A minibinder against a HicB-like antitoxin domain protein

The target, a HicB-like antitoxin domain-containing protein from Hyphomicrobiales: MSAEQSYTFYTHSSSAESENDRWAYTGIPDIFYGDAESARREVLALRDEVTAEAEEDWSPRRLEKIETLPITKETILALLNDGVGSLVKSYEVIDVIN

The starting binder, a helical minibinder of 81 residues: SERARIVGDLERILRLFQEIFEAHRAGKATPERIDKAIDALKAIVREVRQAGLKDDPEIKLLQQNAAWLTFRAKRIIAELQ

The site on the target includes a helix bearing Glu42, Ala45, Leu46 and Glu49, followed by an acidic loop with Glu53, Glu55, Glu56 and Asp57. It also takes in the strand residues His12 and Ser14 and a largely nonpolar loop stretch around Ile28. The binder faces it mainly with its third helix. All structures and binding outcomes described here come from computation, and none has been measured.

The first round changes binder phenylalanine 71 to valine, in the third helix. The phenyl ring lies against target Glu42, Ala45, Leu46 and Glu49. The predicted verdict is greatly reduced binding relative to the starting design. The variant cannot be placed reliably on the target, so its contacts are unknown. Valine is probably too small to cover this face of the helix, and Phe71 stays.

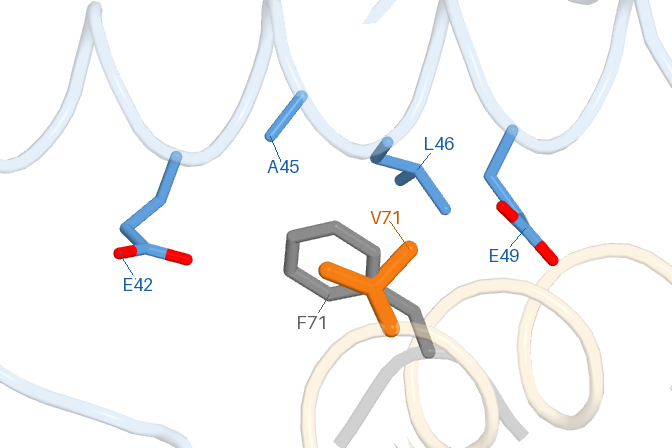
Phenylalanine 71 to valine, with the old side chain in gray, the new one in orange, and target Glu42, Ala45, Leu46 and Glu49 in blue. The close-ups each come from a single predicted structure, whose polar contacts are dashed; some don't hold up in repeat predictions, and the text doesn't count them.

The second round changes glutamine 64 to aspartate, also in the third helix. The glutamine hydrogen-bonds to the backbone of target Asp57 and rests against Ser59. With this replacement, the modelled complex appears more stable than the starting one. Asp64 hydrogen-bonds to target Ser14 and Ser59, and a carboxylate likely suits these hydroxyls well. Elsewhere, binder Arg46 and Arg49 gain salt bridges to target Glu55 and Asp57, and binder Asp55 no longer sits near the like charge of Asp57, although binder Lys74 loses its bridge to Glu49. Asp64 is carried forward.

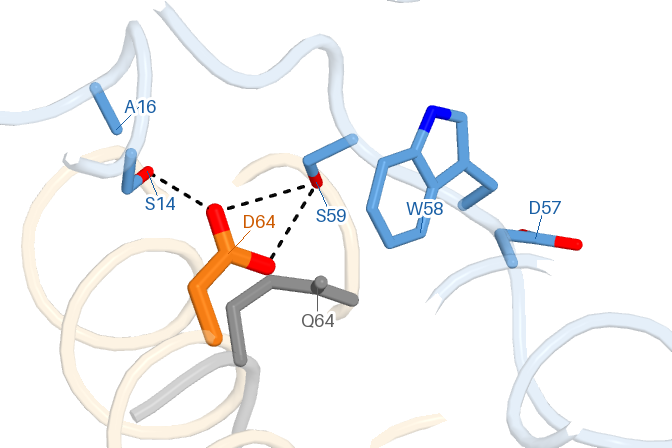
Glutamine 64 to aspartate, with target Ser14, Asp57 and Ser59.

The third round changes alanine 67 to proline, midway along the third helix, where the alanine only grazes target Leu46 and Val50. Compared with the best design so far, the variant shows a predicted loss of affinity. Pro67 sits against Val50, but the salt bridges from binder Arg46 and Arg49 disappear. Proline lacks the backbone hydrogen that a helix needs and may distort this one. Ala67 stays.

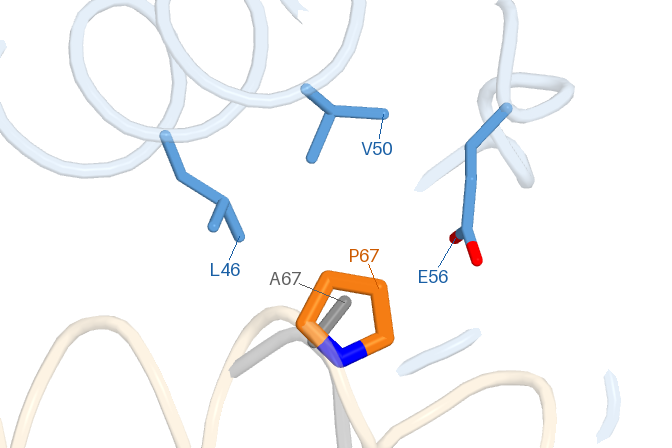
Alanine 67 to proline, with target Leu46, Val50 and Glu56.

The fourth round changes aspartate 64 to asparagine, at the position that bonds to target Ser14 and Ser59. The replacement is predicted to weaken binding greatly. Asn64 still bonds to both serines, but binder Arg46 and Arg49 lose their salt bridges. Since the two side chains are nearly the same shape, the charge seems to matter, perhaps by making stronger hydrogen bonds than either asparagine or glutamine can. Asp64 is retained.

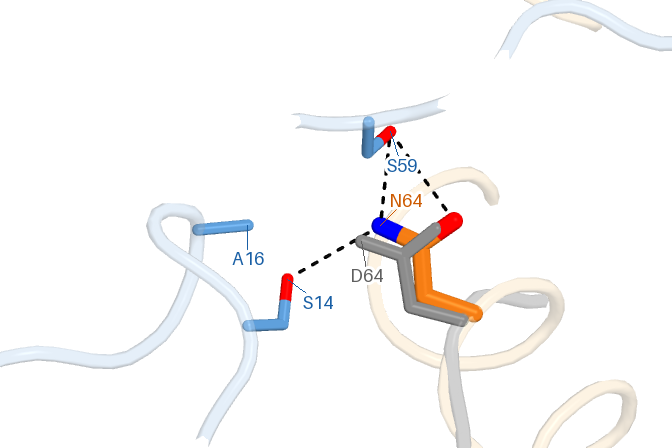
Aspartate 64 to asparagine, with target Ser14, Ala16 and Ser59.

The fifth round changes leucine 61 to phenylalanine and arginine 75 to alanine, toward opposite ends of the third helix. Leu61 touches target Ala16 and Glu17, while Arg75 pairs with target Glu49. Following these replacements, the complex shows severely impaired binding in the prediction. Phe61 keeps only the Glu17 contact, Ala75 has no lasting partner, and binder Lys74 takes over the bridge to Glu49. A poorly fitting ring, the lost charge or both could be responsible, and neither replacement is kept.

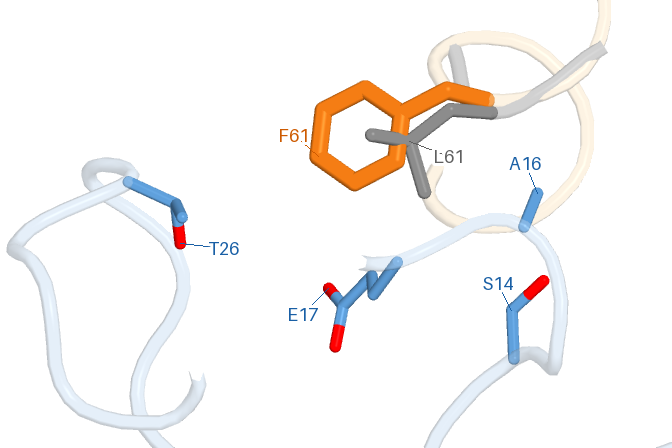
Leucine 61 to phenylalanine, with target Ser14, Ala16, Glu17 and Thr26.

The sixth round changes lysine 60 to glycine and leucine 61 to isoleucine. Lys60, early in the third helix, brushes target Ser59, and Leu61 meets Ala16 and Glu17. For computed binding, the pair is harmful. Ile61 keeps both neighbours, Gly60 makes no steady contact, and binder Arg46 loses its bridge to Glu55. Both new residues favor a helix less than those they replace, which may explain the result. Both are dropped.

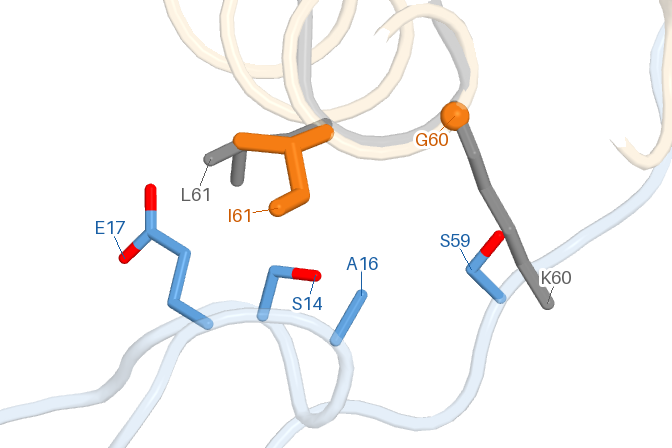
Leucine 61 to isoleucine and lysine 60 to glycine, with target Ala16, Glu17 and Ser59.

The seventh round changes phenylalanine 71 to leucine, where the ring spans the target helix from Glu42 to Glu49. The computed verdict is reduced binding. Leu71 reaches Ala45, Leu46 and Glu49 but not Glu42, and nearby salt bridges rearrange. A nonpolar side chain apparently needs the breadth of a ring to cover this patch, so Phe71 remains.

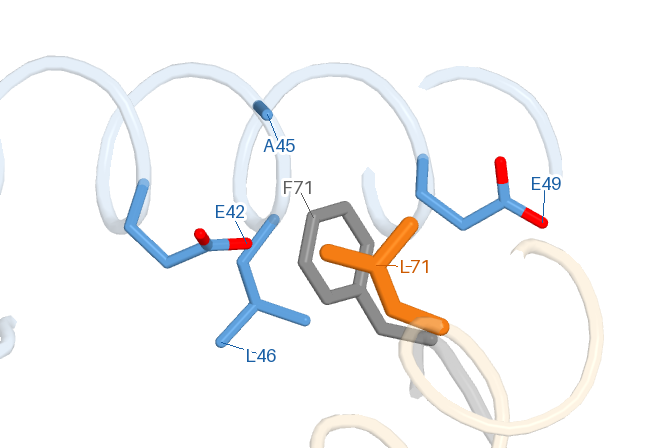
Phenylalanine 71 to leucine, with target Glu42, Ala45, Leu46 and Glu49.

The eighth round changes aspartate 39 to alanine and leucine 69 to glycine. Asp39, in the second helix, has no steady contact with the target, and Leu69, in the third, leans on target Ile28. Carrying both, the modelled complex appears more stable than the best design so far. Ala39 stays clear of the target and Gly69 hardly reaches Ile28, but binder Phe17, Phe21 and Trp68 now close around that residue as Asn65 lets go. Removing the leucine may make room for these rings, while alanine may steady the second helix. Their contributions cannot be separated, and both are carried forward.

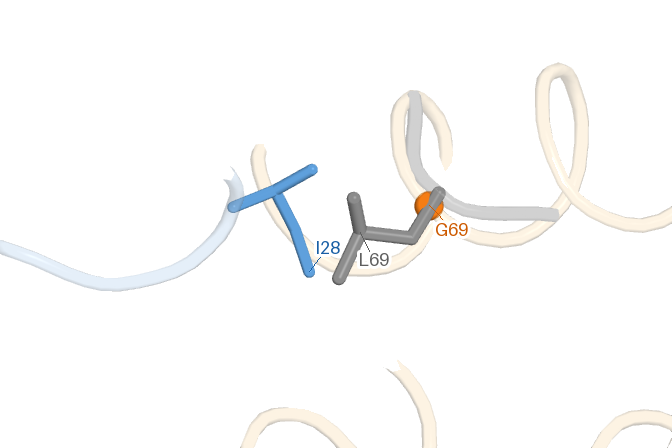
Leucine 69 to glycine, with target Ile28.

The ninth round changes tryptophan 68 to tyrosine in the third helix. The tryptophan contacts target His12, Ile28, Ile31 and Glu42 and hydrogen-bonds to the backbone of Pro29. The variant shows essentially no change in predicted affinity. Tyr68 touches His12, Ile28 and Leu46 without that hydrogen bond, suggesting that another large aromatic can fill the space about as well. Trp68 stays.

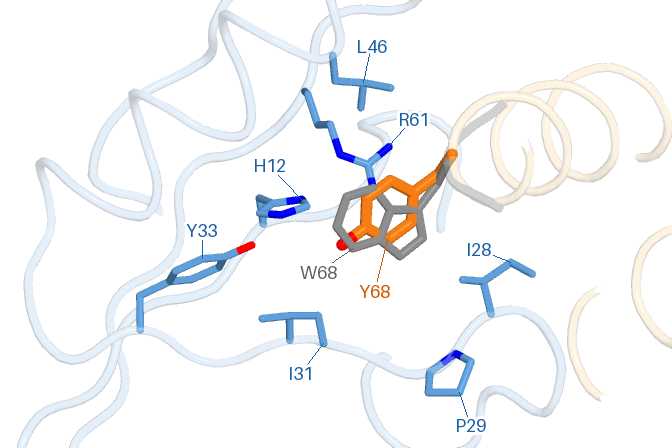
Tryptophan 68 to tyrosine, with target His12, Ile28, Pro29, Ile31 and Leu46.

The tenth round changes leucine 14 to asparagine and lysine 54 to isoleucine. Leu14, in the first helix, touches target Ile28, and Lys54, in a loop, forms a salt bridge with target Asp57. Together the replacements are predicted to weaken binding. Asn14 sets a polar amide against nonpolar Ile28, and Ile54 gives up the bridge, scarcely reaching Asp57. Either could account for the loss, and neither is kept.

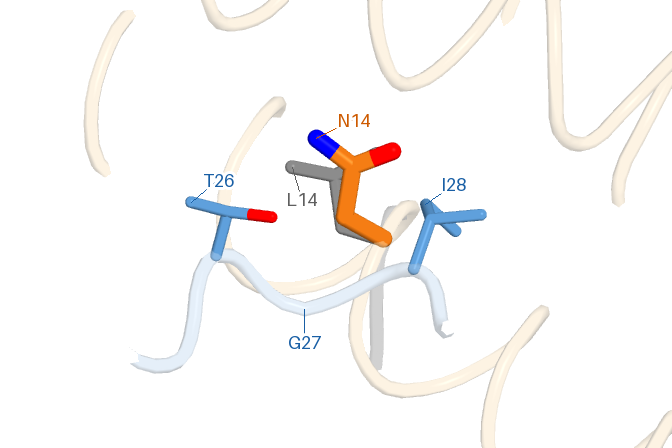
Leucine 14 to asparagine, with target Thr26, Gly27 and Ile28.

The eleventh round changes leucine 61 to isoleucine and phenylalanine 71 to isoleucine. Leu61 sits by target Ala16 and Glu17, and Phe71 covers the target helix. Afterwards, the modelled complex shows greatly impaired binding. Ile61 holds the same contacts, but Ile71 loses Glu42 and Ala45, and binder Trp68 loses its bond to Pro29. The missing ring is a likely cause, given the valine and leucine results, though Ile61 may contribute. Both are dropped.

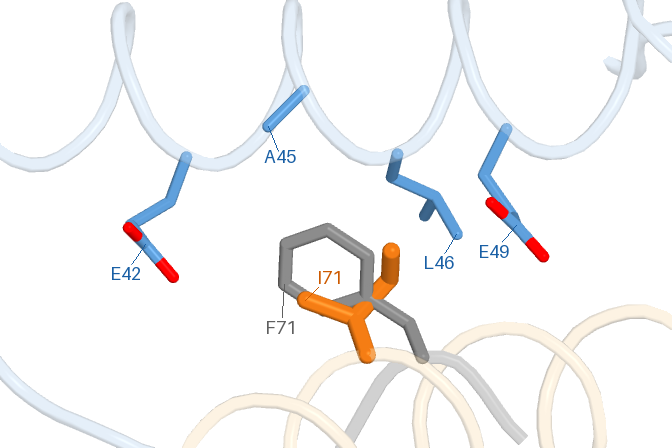
Phenylalanine 71 to isoleucine, with target Glu42, Ala45, Leu46 and Glu49.

The twelfth round changes threonine 70 to arginine, at a third-helix position with no lasting target contact. For predicted binding, the replacement is beneficial. Arg70 forms salt bridges with target Glu49 and Glu56, and binder Arg46 regains Glu55, although binder Phe17 leaves Ile28 and Trp68 leaves Glu42. The long, positive side chain probably helps by reaching acids that threonine cannot. Arg70 is carried forward.

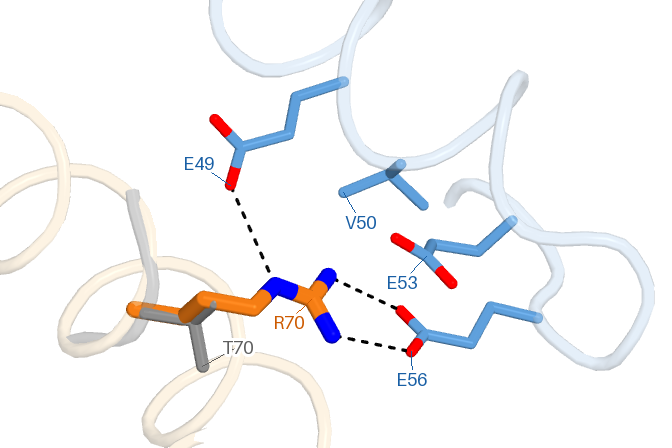
Threonine 70 to arginine, with target Glu49, Val50, Glu53 and Glu56.

The thirteenth round changes phenylalanine 71 to tyrosine, where the ring still lies on target Glu42, Ala45, Leu46 and Glu49. The predicted verdict is roughly unchanged binding. Tyr71 preserves those contacts and adds a hydrogen bond to Glu42. The ring seems to be what counts, with the new bond perhaps only repaying the cost of taking the hydroxyl out of water. Phe71 stays.

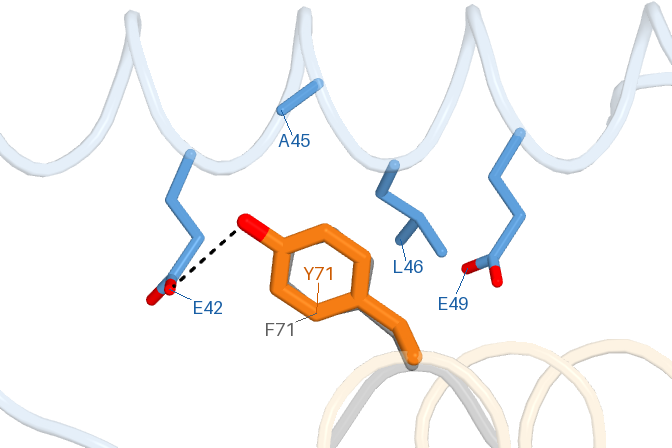
Phenylalanine 71 to tyrosine, with target Glu42, Ala45, Leu46 and Glu49.

The fourteenth round changes arginine 49 to proline in the second helix. The arginine lies along target Glu55, bonds to its backbone and pairs with Asp57. The modelled complex appears about as stable as the best design so far. Pro49 only skims Glu55, and binder Arg46 loses its salt bridge too. The contacts do not explain why this is tolerated. Arg49 is retained.

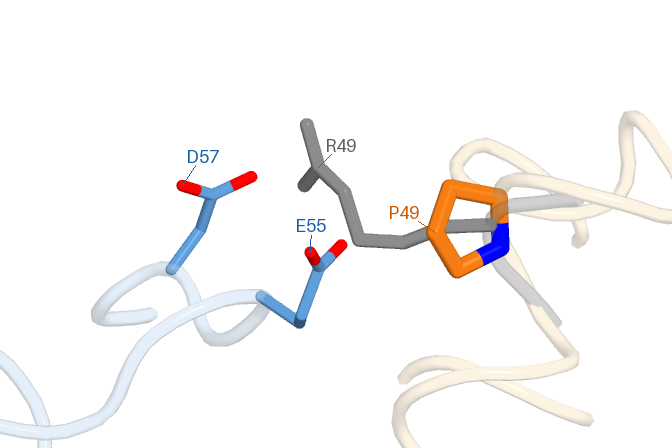
Arginine 49 to proline, with target Glu55 and Asp57.

The fifteenth round changes arginine 75 to glycine. In the best design so far, this arginine pairs with target Glu42. The variant shows no appreciable change in computed affinity. Gly75 makes no steady contact, so the bridge probably contributes little in this design. Arg75 stays.

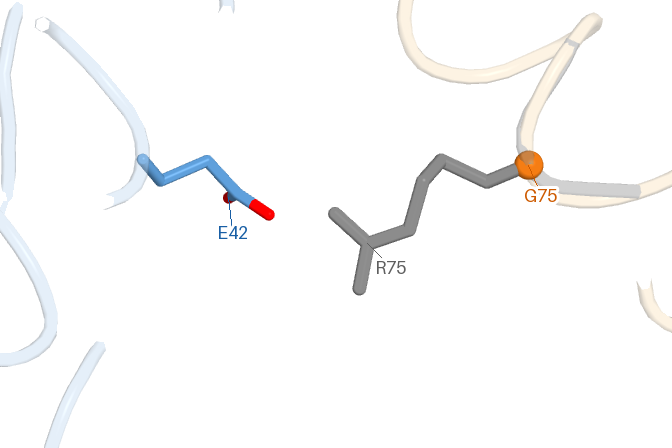
Arginine 75 to glycine, with target Glu42.

The sixteenth round changes arginine 46 to methionine in the second helix, where the arginine rests against target Glu55 and forms a salt bridge with it. The replacement is predicted to leave binding about the same. Met46 makes only a glancing contact with Glu55, suggesting that this bridge is also dispensable. Arg46 remains.

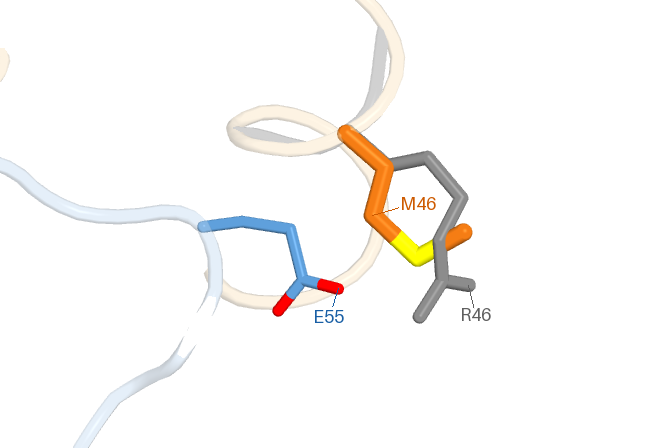
Arginine 46 to methionine, with target Glu55.

The best design overall comes from the twelfth round and is predicted to bind far better than the start. It carries aspartate 39 to alanine, glutamine 64 to aspartate, leucine 69 to glycine and threonine 70 to arginine.

Its sequence: SERARIVGDLERILRLFQEIFEAHRAGKATPERIDKAIAALKAIVREVRQAGLKDDPEIKLLQDNAAWGRFRAKRIIAELQ

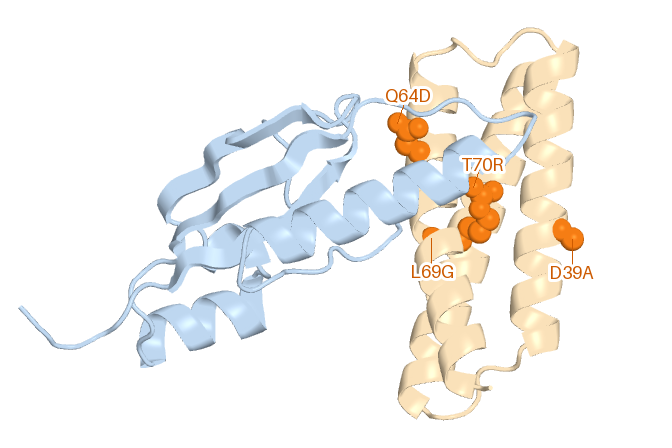
The final complex, with the target in pale blue, the binder in pale orange and the side chains that differ from the start as orange spheres.

Against this target, the predictions favor an interface carried by the binder's third helix. They favor phenylalanine or tyrosine at position 71 to cover the target helix, aspartate at 64 to meet target Ser14 and Ser59, and arginine at 70 to reach target Glu49 and Glu56. Tryptophan and tyrosine serve about equally at 68. Glycine at 69, with binder aromatics gathered around target Ile28, is favored together with alanine at 39. Keeping leucine at 14 and 61 and lysine at 54 and 60 also looks preferable, though that evidence comes only from paired replacements.

The predictions disfavor smaller aliphatic side chains at 71, a neutral amide at 64 and proline at 67. Although the site is acidic, not every salt bridge matters: the binder's arginines at 46, 49 and 75 can each be replaced singly in the best design at little predicted cost.